User: A loop arginine of the bacterial RNA-binding protein KhpA sits among acidic side chains of this antibody Fv. How do mutations change the fit?

Target: MKELVEKIVQALVDYPEEVRVREIEGPRTNIVEIRVSKPDIGKLIGRAGKNISALRIIVAGAGKGRRYMVEVVEEDRPLSQERQSQEDRNQETD

Starting Fv: VH: QVQLQQSGAELMKPGASVKISCKSTGYISPISFMEWIKQRPGHGLEWIGEINPGYGVTNYNEKFKGKATFTADTSSNTAYMQLSSLTFEDSAVYYCARDEGADLFGSLVYWGQGTSVTVSS VL: DIVMTQSPSSLSASLGGRVTITCKASQDVLRYVGWYQHRPGKGPRLLIHYASKLQPGIPSRFSGGGSGRDYSFNISNLEPEDIATYYCLQTVFDNTFGGGTKLEIK

The predicted pose of the binder on its target:
């Protein structure tokens, strides 16, 4: 999933070299975190959120019944502030 | 516009099993999940679990593993929840609910009307 | 397992008034929080998704906010049809409802 999302996002943005995608596998939900340069956030989201909505649909379809959450994250914010508690519970796999 | 229609009220004896249906009509995203929720009288809402009807993938709240079983019939757009080994604590209203697809962050946009299950000796 | 601690458990307020309901998550839930209204004799209804996004057809006197672990829900200009129990729901890790807030209007 990570590589697919990377290629799609890189095609949408002006600074593809700054695209970072992380996939976190959980027991119920996989989370795809996407970071882009600040000028590119609008291109990733798209007008009225249409680009990010389409990406979510593609990821869900490619996920073959697994639940995926697609998150556009700010530069210095990880998916979870308390990764230790999640790792102690084995809810992340990356 | 999606509508969810649940099966009717059930009066059951302890130890029996019951199967609740939830039929979806209207456009349904092929990647949406059907959620099942319990509400006992005087209590709040409690998530039981979910099924992706297209792939048959299920996730259960640990509290309900062994109690609830989800199935789906894609040809009729109907999801089912079976409750086994009924006790008085299973007396509740049961809801089915569904999201609109991948872009609502798992929010439950569509709700069934509820199915009352009463377990009485 | 995620815990959603919803406060208060019950509320009494006047017509035209304002109320605030909070949910605190046991860990960061990334704004994947929805707010639901459950009126007596009706099924639950989604009001707000992604912490702050108002559903189509829901009056703007309903609002939500927050991030991380701390989420809030507000009703302004209270009307008689607002008599209900309100729930938060987090949907990122599993589906966990808050304990609910029963709103009465005096």
């Amino acid at each position: 999933m990570k590589e697919l999302v990377e290629k799609i996002v890189q095609a949408l943005v002006d600074y593809p070299e700054e695209v970072r995608v992380r996939e976190i596998e959980g027991p119920r939900t996989n989370i795809v975190e996407i970071r882009v340069s600040k000028p590119d956030i609008g291109k990733l989201i798209g007008r009225a959120g249409k680009n990010i909505s389409a990406l979510r649909i593609i990821v869900a379809g490619a996920g073959k019944g697994r639940r995926y959450m697609v998150e556009v994250v700010e530069e210095d914010r990880p998916l979870s502030q308390e990764r230790q508690s999640q790792e102690d519970r084995n809810q992340e796999t990356d | 516009q999606v509508q969810l229609q649940q099966s009717g009220a059930e009066l059951m004896k302890p130890g029996a099993s019951v199967k609740i249906s939830c039929k979806s009509t209207g456009y349904i995203s092929p990647i949406s999940f059907m959620e099942w929720i319990k509400q006992r009288p005087g209590h709040g809402l409690e998530w039981i679990g979910e099924i992706n009807p297209g792939y048959g993938v299920t996730n259960y709240n640990e509290k309900f593993k062994g109690k609830a079983t989800f199935t789906a019939d894609t040809s009729s757009n109907t999801a089912y929840m079976q409750l086994s080994s009924l006790t008085f604590e299973d007396s509740a209203v049961y809801y089915c609910a569904r999201d609109e697809g991948a872009d609502l962050f798992g929010s439950l946009v569509y709700w069934g009307q509820g199915t009352s299950v009463t377990v009485s000796s | 397992d995620i815990v959603m601690t919803q406060s208060p458990s019950s509320l009494s307020a006047s017509l035209g008034g304002r109320v605030t309901i909070t949910c605190k998550a046991s860990q960061d839930v990334l704004r994947y929080v929805g707010w639901y209204q459950h009126r007596p004799g009706k099924g639950p209804r989604l009001l707000i998704h992604y912490a702050s996004k108002l559903q189509p057809g829901i009056p703007s006197r309903f609002s939500g906010g927050g991030s991380g672990r701390d989420y809030s829900f507000n009703i302004s200009n209270l009307e008689p049809e607002d008599i209900a129990t309100y729930y938060c729901l987090q949907t990122v890790f599993d589906n966990t409802f808050g304990g609910g807030t029963k709103l009465e209007i005096k």

Reply: That is the target's Arg67, salt-bridged to heavy-chain Glu35, Glu50 and Asp99, numbering each chain sequentially. All structures and binding effects here are predictions, not experimental findings. Each variant is compared with the template, the best design so far.

User: Is heavy-chain p.Ala102Glu/light-chain p.Asp94Gln an upgrade?

Reply: No, a predicted sidegrade, so the template stays. Ala102 rests against the target's helical Arg56 and Ile57, whereas glutamate only grazes Arg56 and nearby residues in a shifted pose. Light-chain position 94 skims target Arg28 either way.

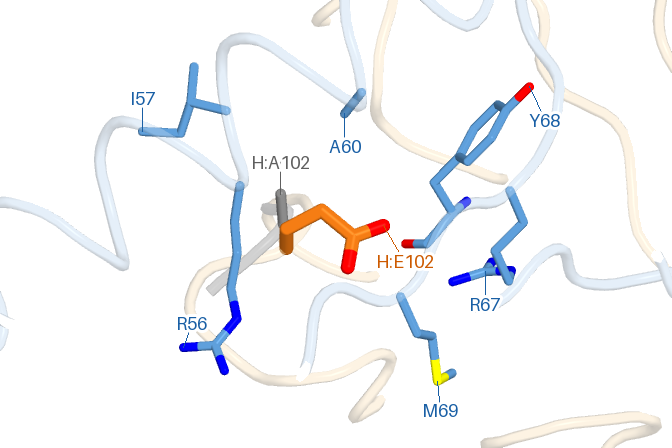
Heavy-chain p.Ala102Glu near target Arg56, Ile57 and Arg67, with the old side chain gray, the new orange and the target blue. Here and below, any dashes link polar atoms that lie close in one sampled model; a bond that most other predictions lack is treated as absent in the text.

User: True or false: light-chain p.Tyr32Phe boosts affinity.

Reply: False; predicted affinity stays level. The pose shifts and the hydrogen bond to target Glu71 goes, but the ring still meets Met69, suggesting the hydroxyl is dispensable.

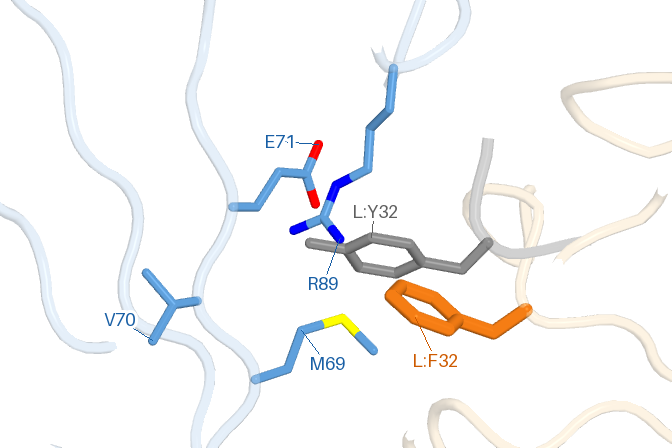
Light-chain p.Tyr32Phe with target Met69 and Glu71.

User: Which binds more tightly, heavy-chain p.Phe33Glu or the template?

Reply: The template, by a wide predicted margin. Phe33 lies against target Arg67, while the variant yields no reliable pose. That arginine already has acidic partners and probably benefits more from an aromatic face.

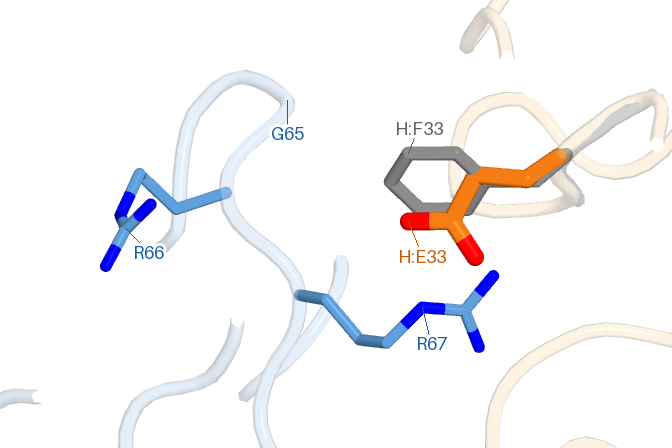
Heavy-chain p.Phe33Glu, overlaid on the earlier pose, with target Gly65, Arg66 and Arg67.

User: Is heavy-chain p.Ile31Leu an upgrade?

Reply: No, more of a sidegrade in the predictions. Leucine keeps the contact with target Ala60 and adds Gly61 as the pose shifts. Either hydrophobic side chain seems to suit this helix.

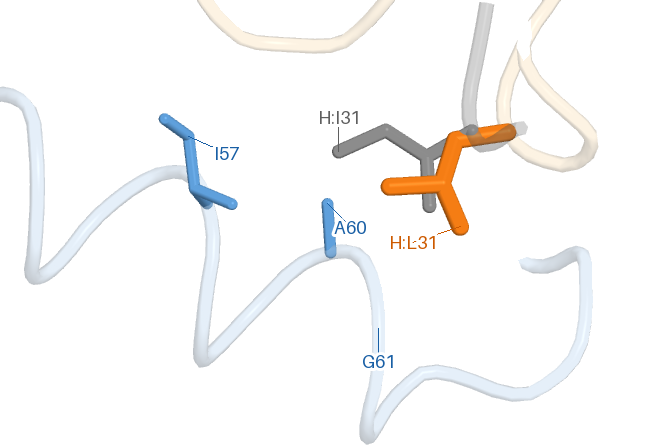
Heavy-chain p.Ile31Leu with target Ile57, Ala60 and Gly61.

User: True or false: light-chain p.Val92Thr raises affinity.

Reply: False; computed affinity holds steady. Valine brushes target Thr29 and Met69, and the similarly shaped threonine only Thr29, so there is apparently little to lose.

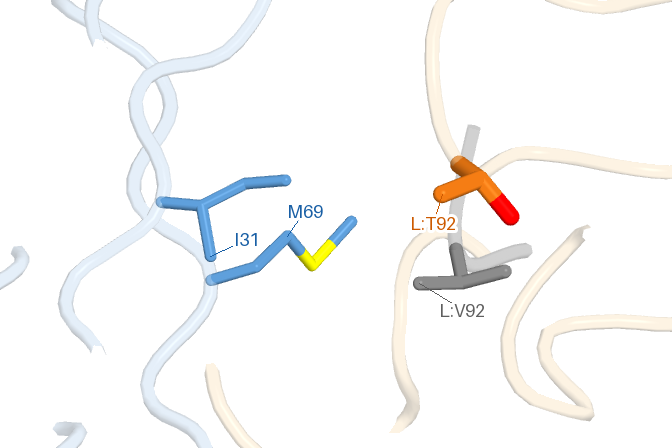
Light-chain p.Val92Thr with target Ile31 and Met69.

User: Which binds more tightly, light-chain p.Asp28Asn or the template?

Reply: The variant, as modelled, and it becomes the template. Aspartate just reaches target Ser80, and the neutral asparagine has no lasting contact, so the contacts do not explain the gain.

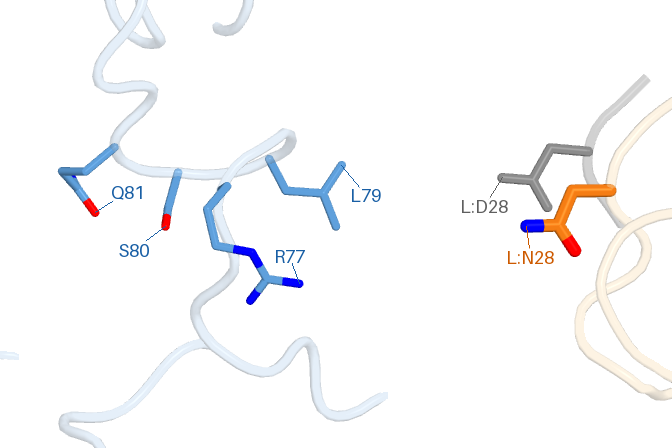
Light-chain p.Asp28Asn with target Arg77, Leu79 and Ser80.

User: Is heavy-chain p.Tyr55Gln an upgrade?

Reply: No, a predicted downgrade. Glutamine still meets target Lys64 and Gly65, but probably covers that loop less well than a flat ring. Light-chain Val92 also loses its backbone hydrogen bond to target Thr29.

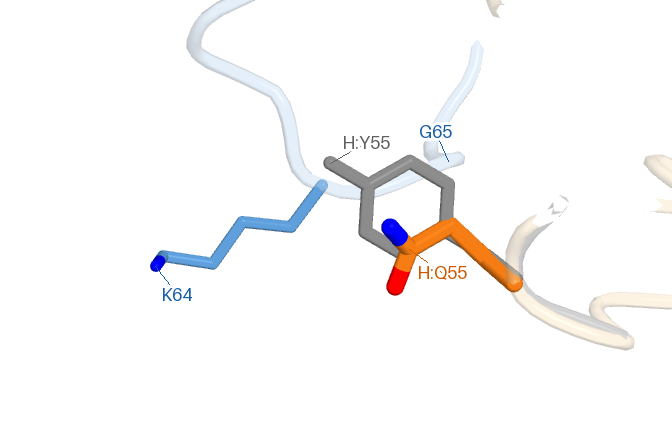
Heavy-chain p.Tyr55Gln with target Lys64 and Gly65, the old binder overlaid on the new pose.

User: True or false: heavy-chain p.Tyr55Ser boosts affinity.

Reply: False; predicted affinity falls. The short serine scarcely reaches target Lys64 and Gly65, and heavy-chain Asn52 loses contact with Gly65. A hydroxyl alone seems a poor substitute for tyrosine.

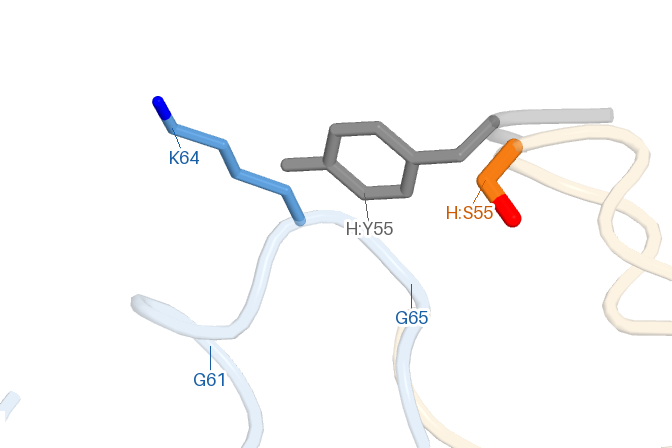
Heavy-chain p.Tyr55Ser with target Gly61, Lys64 and Gly65.

User: Which binds more tightly, light-chain p.Phe93Gly or the template?

Reply: The variant is predicted to, and is carried forward. In the template, Phe93 only grazes target Arg28, Thr29 and Ile31. Glycine makes a backbone hydrogen bond to Arg28, although the one between light-chain Val92 and target Thr29 disappears. Removing the side chain may let CDR-L3 settle against the arginine.

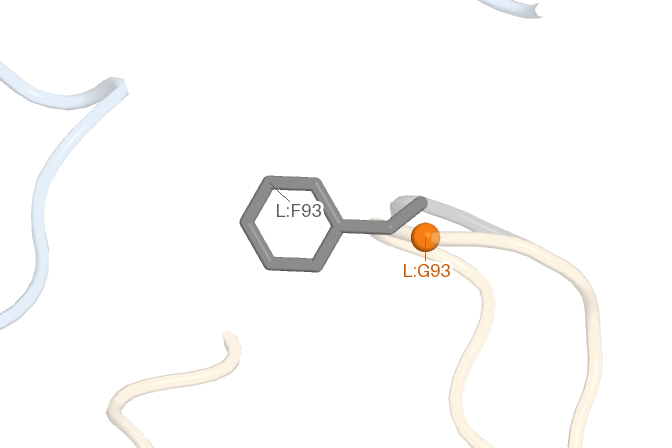
Light-chain p.Phe93Gly, the old binder overlaid on the new pose, with no target residue near enough to draw.

User: Is heavy-chain p.Glu50Gln an upgrade?

Reply: No, a large predicted downgrade. Glu50 forms salt bridges with target Arg28 and Arg67, whereas glutamine only hydrogen-bonds to Arg28. The pose shifts, separating heavy-chain Glu35 from Arg67 and light-chain Leu30 from target Leu79. A new backbone hydrogen bond from light-chain Thr91 to Arg67 does not compensate, so the charge appears central.

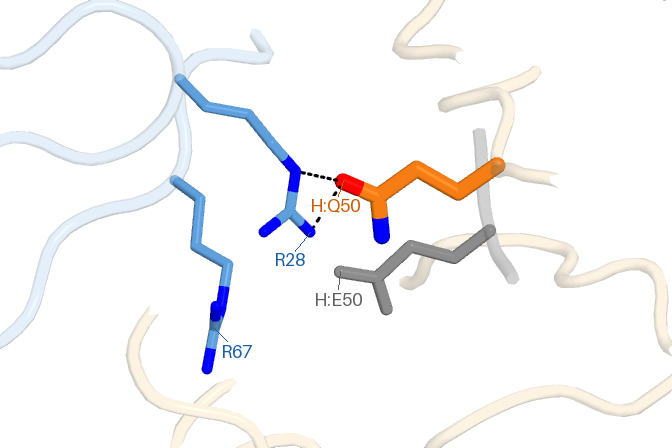
Heavy-chain p.Glu50Gln with target Arg28 and Arg67.

User: True or false: heavy-chain p.Phe33Tyr/light-chain p.Leu30Phe raises affinity.

Reply: False; modelled affinity drops. Tyr33 keeps the contact with target Arg67 and adds a hydrogen bond to the Gly65 backbone. Light-chain position 30 trades target Leu79 for Met69, and the pose shifts. Either mutation could be responsible.

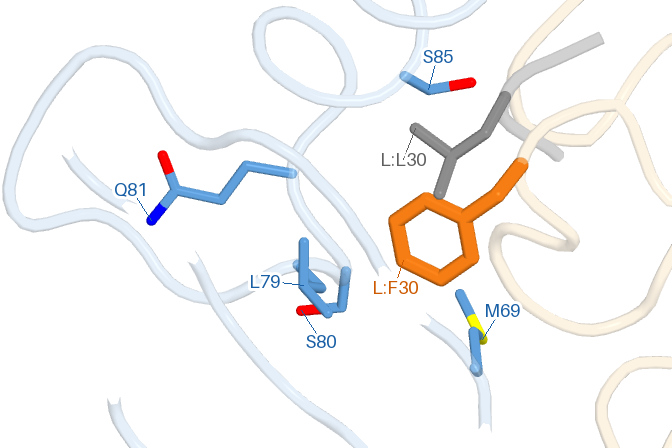
Light-chain p.Leu30Phe with target Met69 and Leu79.

User: Which binds more tightly, heavy-chain p.Glu35Asp/p.Ala102Pro or the template?

Reply: The variant, by prediction, making it the new template. The shorter Asp35 preserves the salt bridge to target Arg67. Pro102 adds Ala60 to alanine's contacts with target Arg56 and Ile57, and may stiffen CDR-H3. Neither mutation can be credited alone.

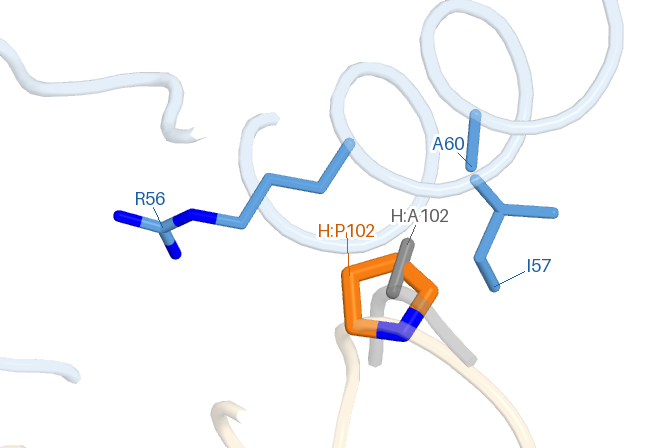
Heavy-chain p.Ala102Pro with target Arg56, Ile57 and Ala60.

User: Is heavy-chain p.Tyr55Trp an upgrade?

Reply: No, a computed sidegrade, so tyrosine stays. Tryptophan covers the same target residues, Lys64 and Gly65. Since glutamine and serine fare worse, an aromatic surface seems to be what counts.

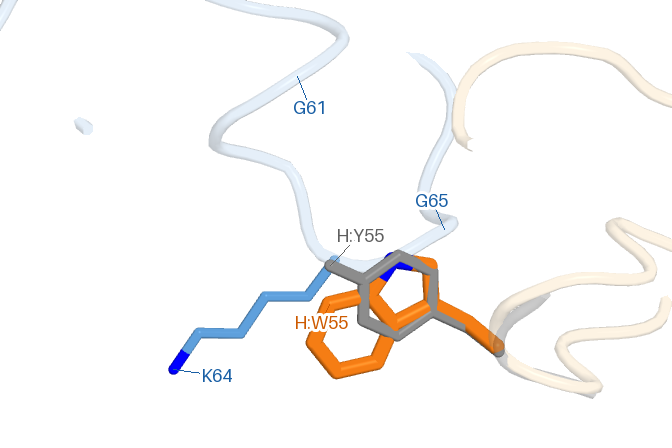
Heavy-chain p.Tyr55Trp with target Gly61, Lys64 and Gly65.

User: True or false: heavy-chain p.Asp35Glu/p.Phe105Leu boosts affinity.

Reply: False; predicted affinity falls sharply. Position 35 still bridges to target Arg67 and position 105 still meets target Arg56, so the contacts do not explain it. Earlier templates tolerate Glu35, which casts suspicion on losing the ring beside Arg56, but this pair cannot settle that.

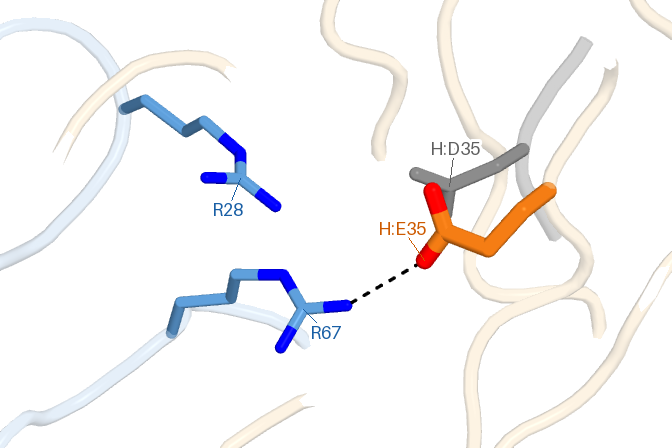
Heavy-chain p.Asp35Glu with target Arg28 and Arg67.

User: Which binds more tightly, light-chain p.Asn95Tyr or the template?

Reply: The template, by far, in the predictions. Asn95 hydrogen-bonds to target Arg28, while tyrosine bonds to Arg67 instead. The pose shifts, and light-chain Asp94 gains a salt bridge to Arg28. The bulky ring may disturb the arrangement around these arginines more than new bonds can repay.

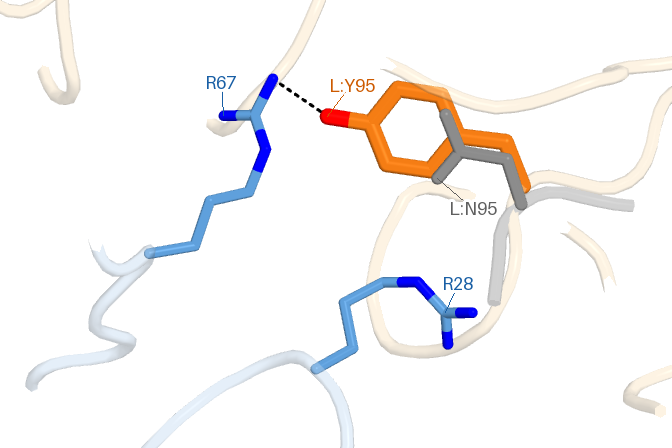
Light-chain p.Asn95Tyr with target Arg28 and Arg67.

User: Is heavy-chain p.Phe105Val an upgrade?

Reply: No, a steep predicted downgrade. Phenylalanine lies against target Arg56; valine loses that contact and merely skims Arg67 and Met69 in a shifted pose. Together with the leucine-containing variant, this suggests Arg56 favors an aromatic partner, perhaps through a cation–π interaction.

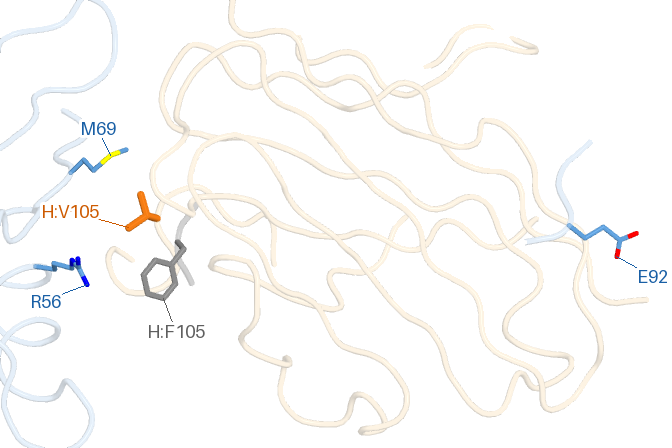
Heavy-chain p.Phe105Val with target Arg56, Met69 and Glu92.

User: Which design comes out best overall?

Reply: The one carrying heavy-chain p.Glu35Asp/p.Ala102Pro and light-chain p.Asp28Asn/p.Phe93Gly. It is predicted to bind far better than the starting Fv, with a confidently modelled interface.

Final Fv: VH: QVQLQQSGAELMKPGASVKISCKSTGYISPISFMDWIKQRPGHGLEWIGEINPGYGVTNYNEKFKGKATFTADTSSNTAYMQLSSLTFEDSAVYYCARDEGPDLFGSLVYWGQGTSVTVSS VL: DIVMTQSPSSLSASLGGRVTITCKASQNVLRYVGWYQHRPGKGPRLLIHYASKLQPGIPSRFSGGGSGRDYSFNISNLEPEDIATYYCLQTVGDNTFGGGTKLEIK

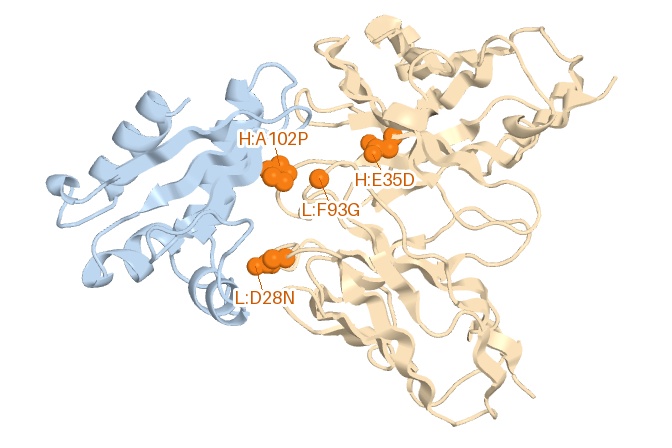
The final complex, target pale blue and binder pale orange, with side chains that differ from the start as orange spheres.

User: What does this target want from a binder?

Reply: The predictions favor both charge and aromatic cover for its arginines. Target Arg67 takes heavy-chain Asp35, Glu50 and Asp99, plus the Phe33 ring. Target Arg28 shares Glu50 and hydrogen-bonds to light-chain Asn95 and the Gly93 backbone. Along the target's helix, heavy-chain Phe105 covers Arg56, with compact Pro102 and a hydrophobic residue at position 31 nearby. The target's Lys64 and Gly65 favor tyrosine or tryptophan at heavy-chain 55, while its Met69 accepts tyrosine or phenylalanine at light-chain 32.

The predictions argue against neutralizing heavy-chain Glu50, putting an acid at heavy-chain 33, giving up the rings at heavy-chain 55 and 105, or placing bulky aromatics at light-chain 93 and 95.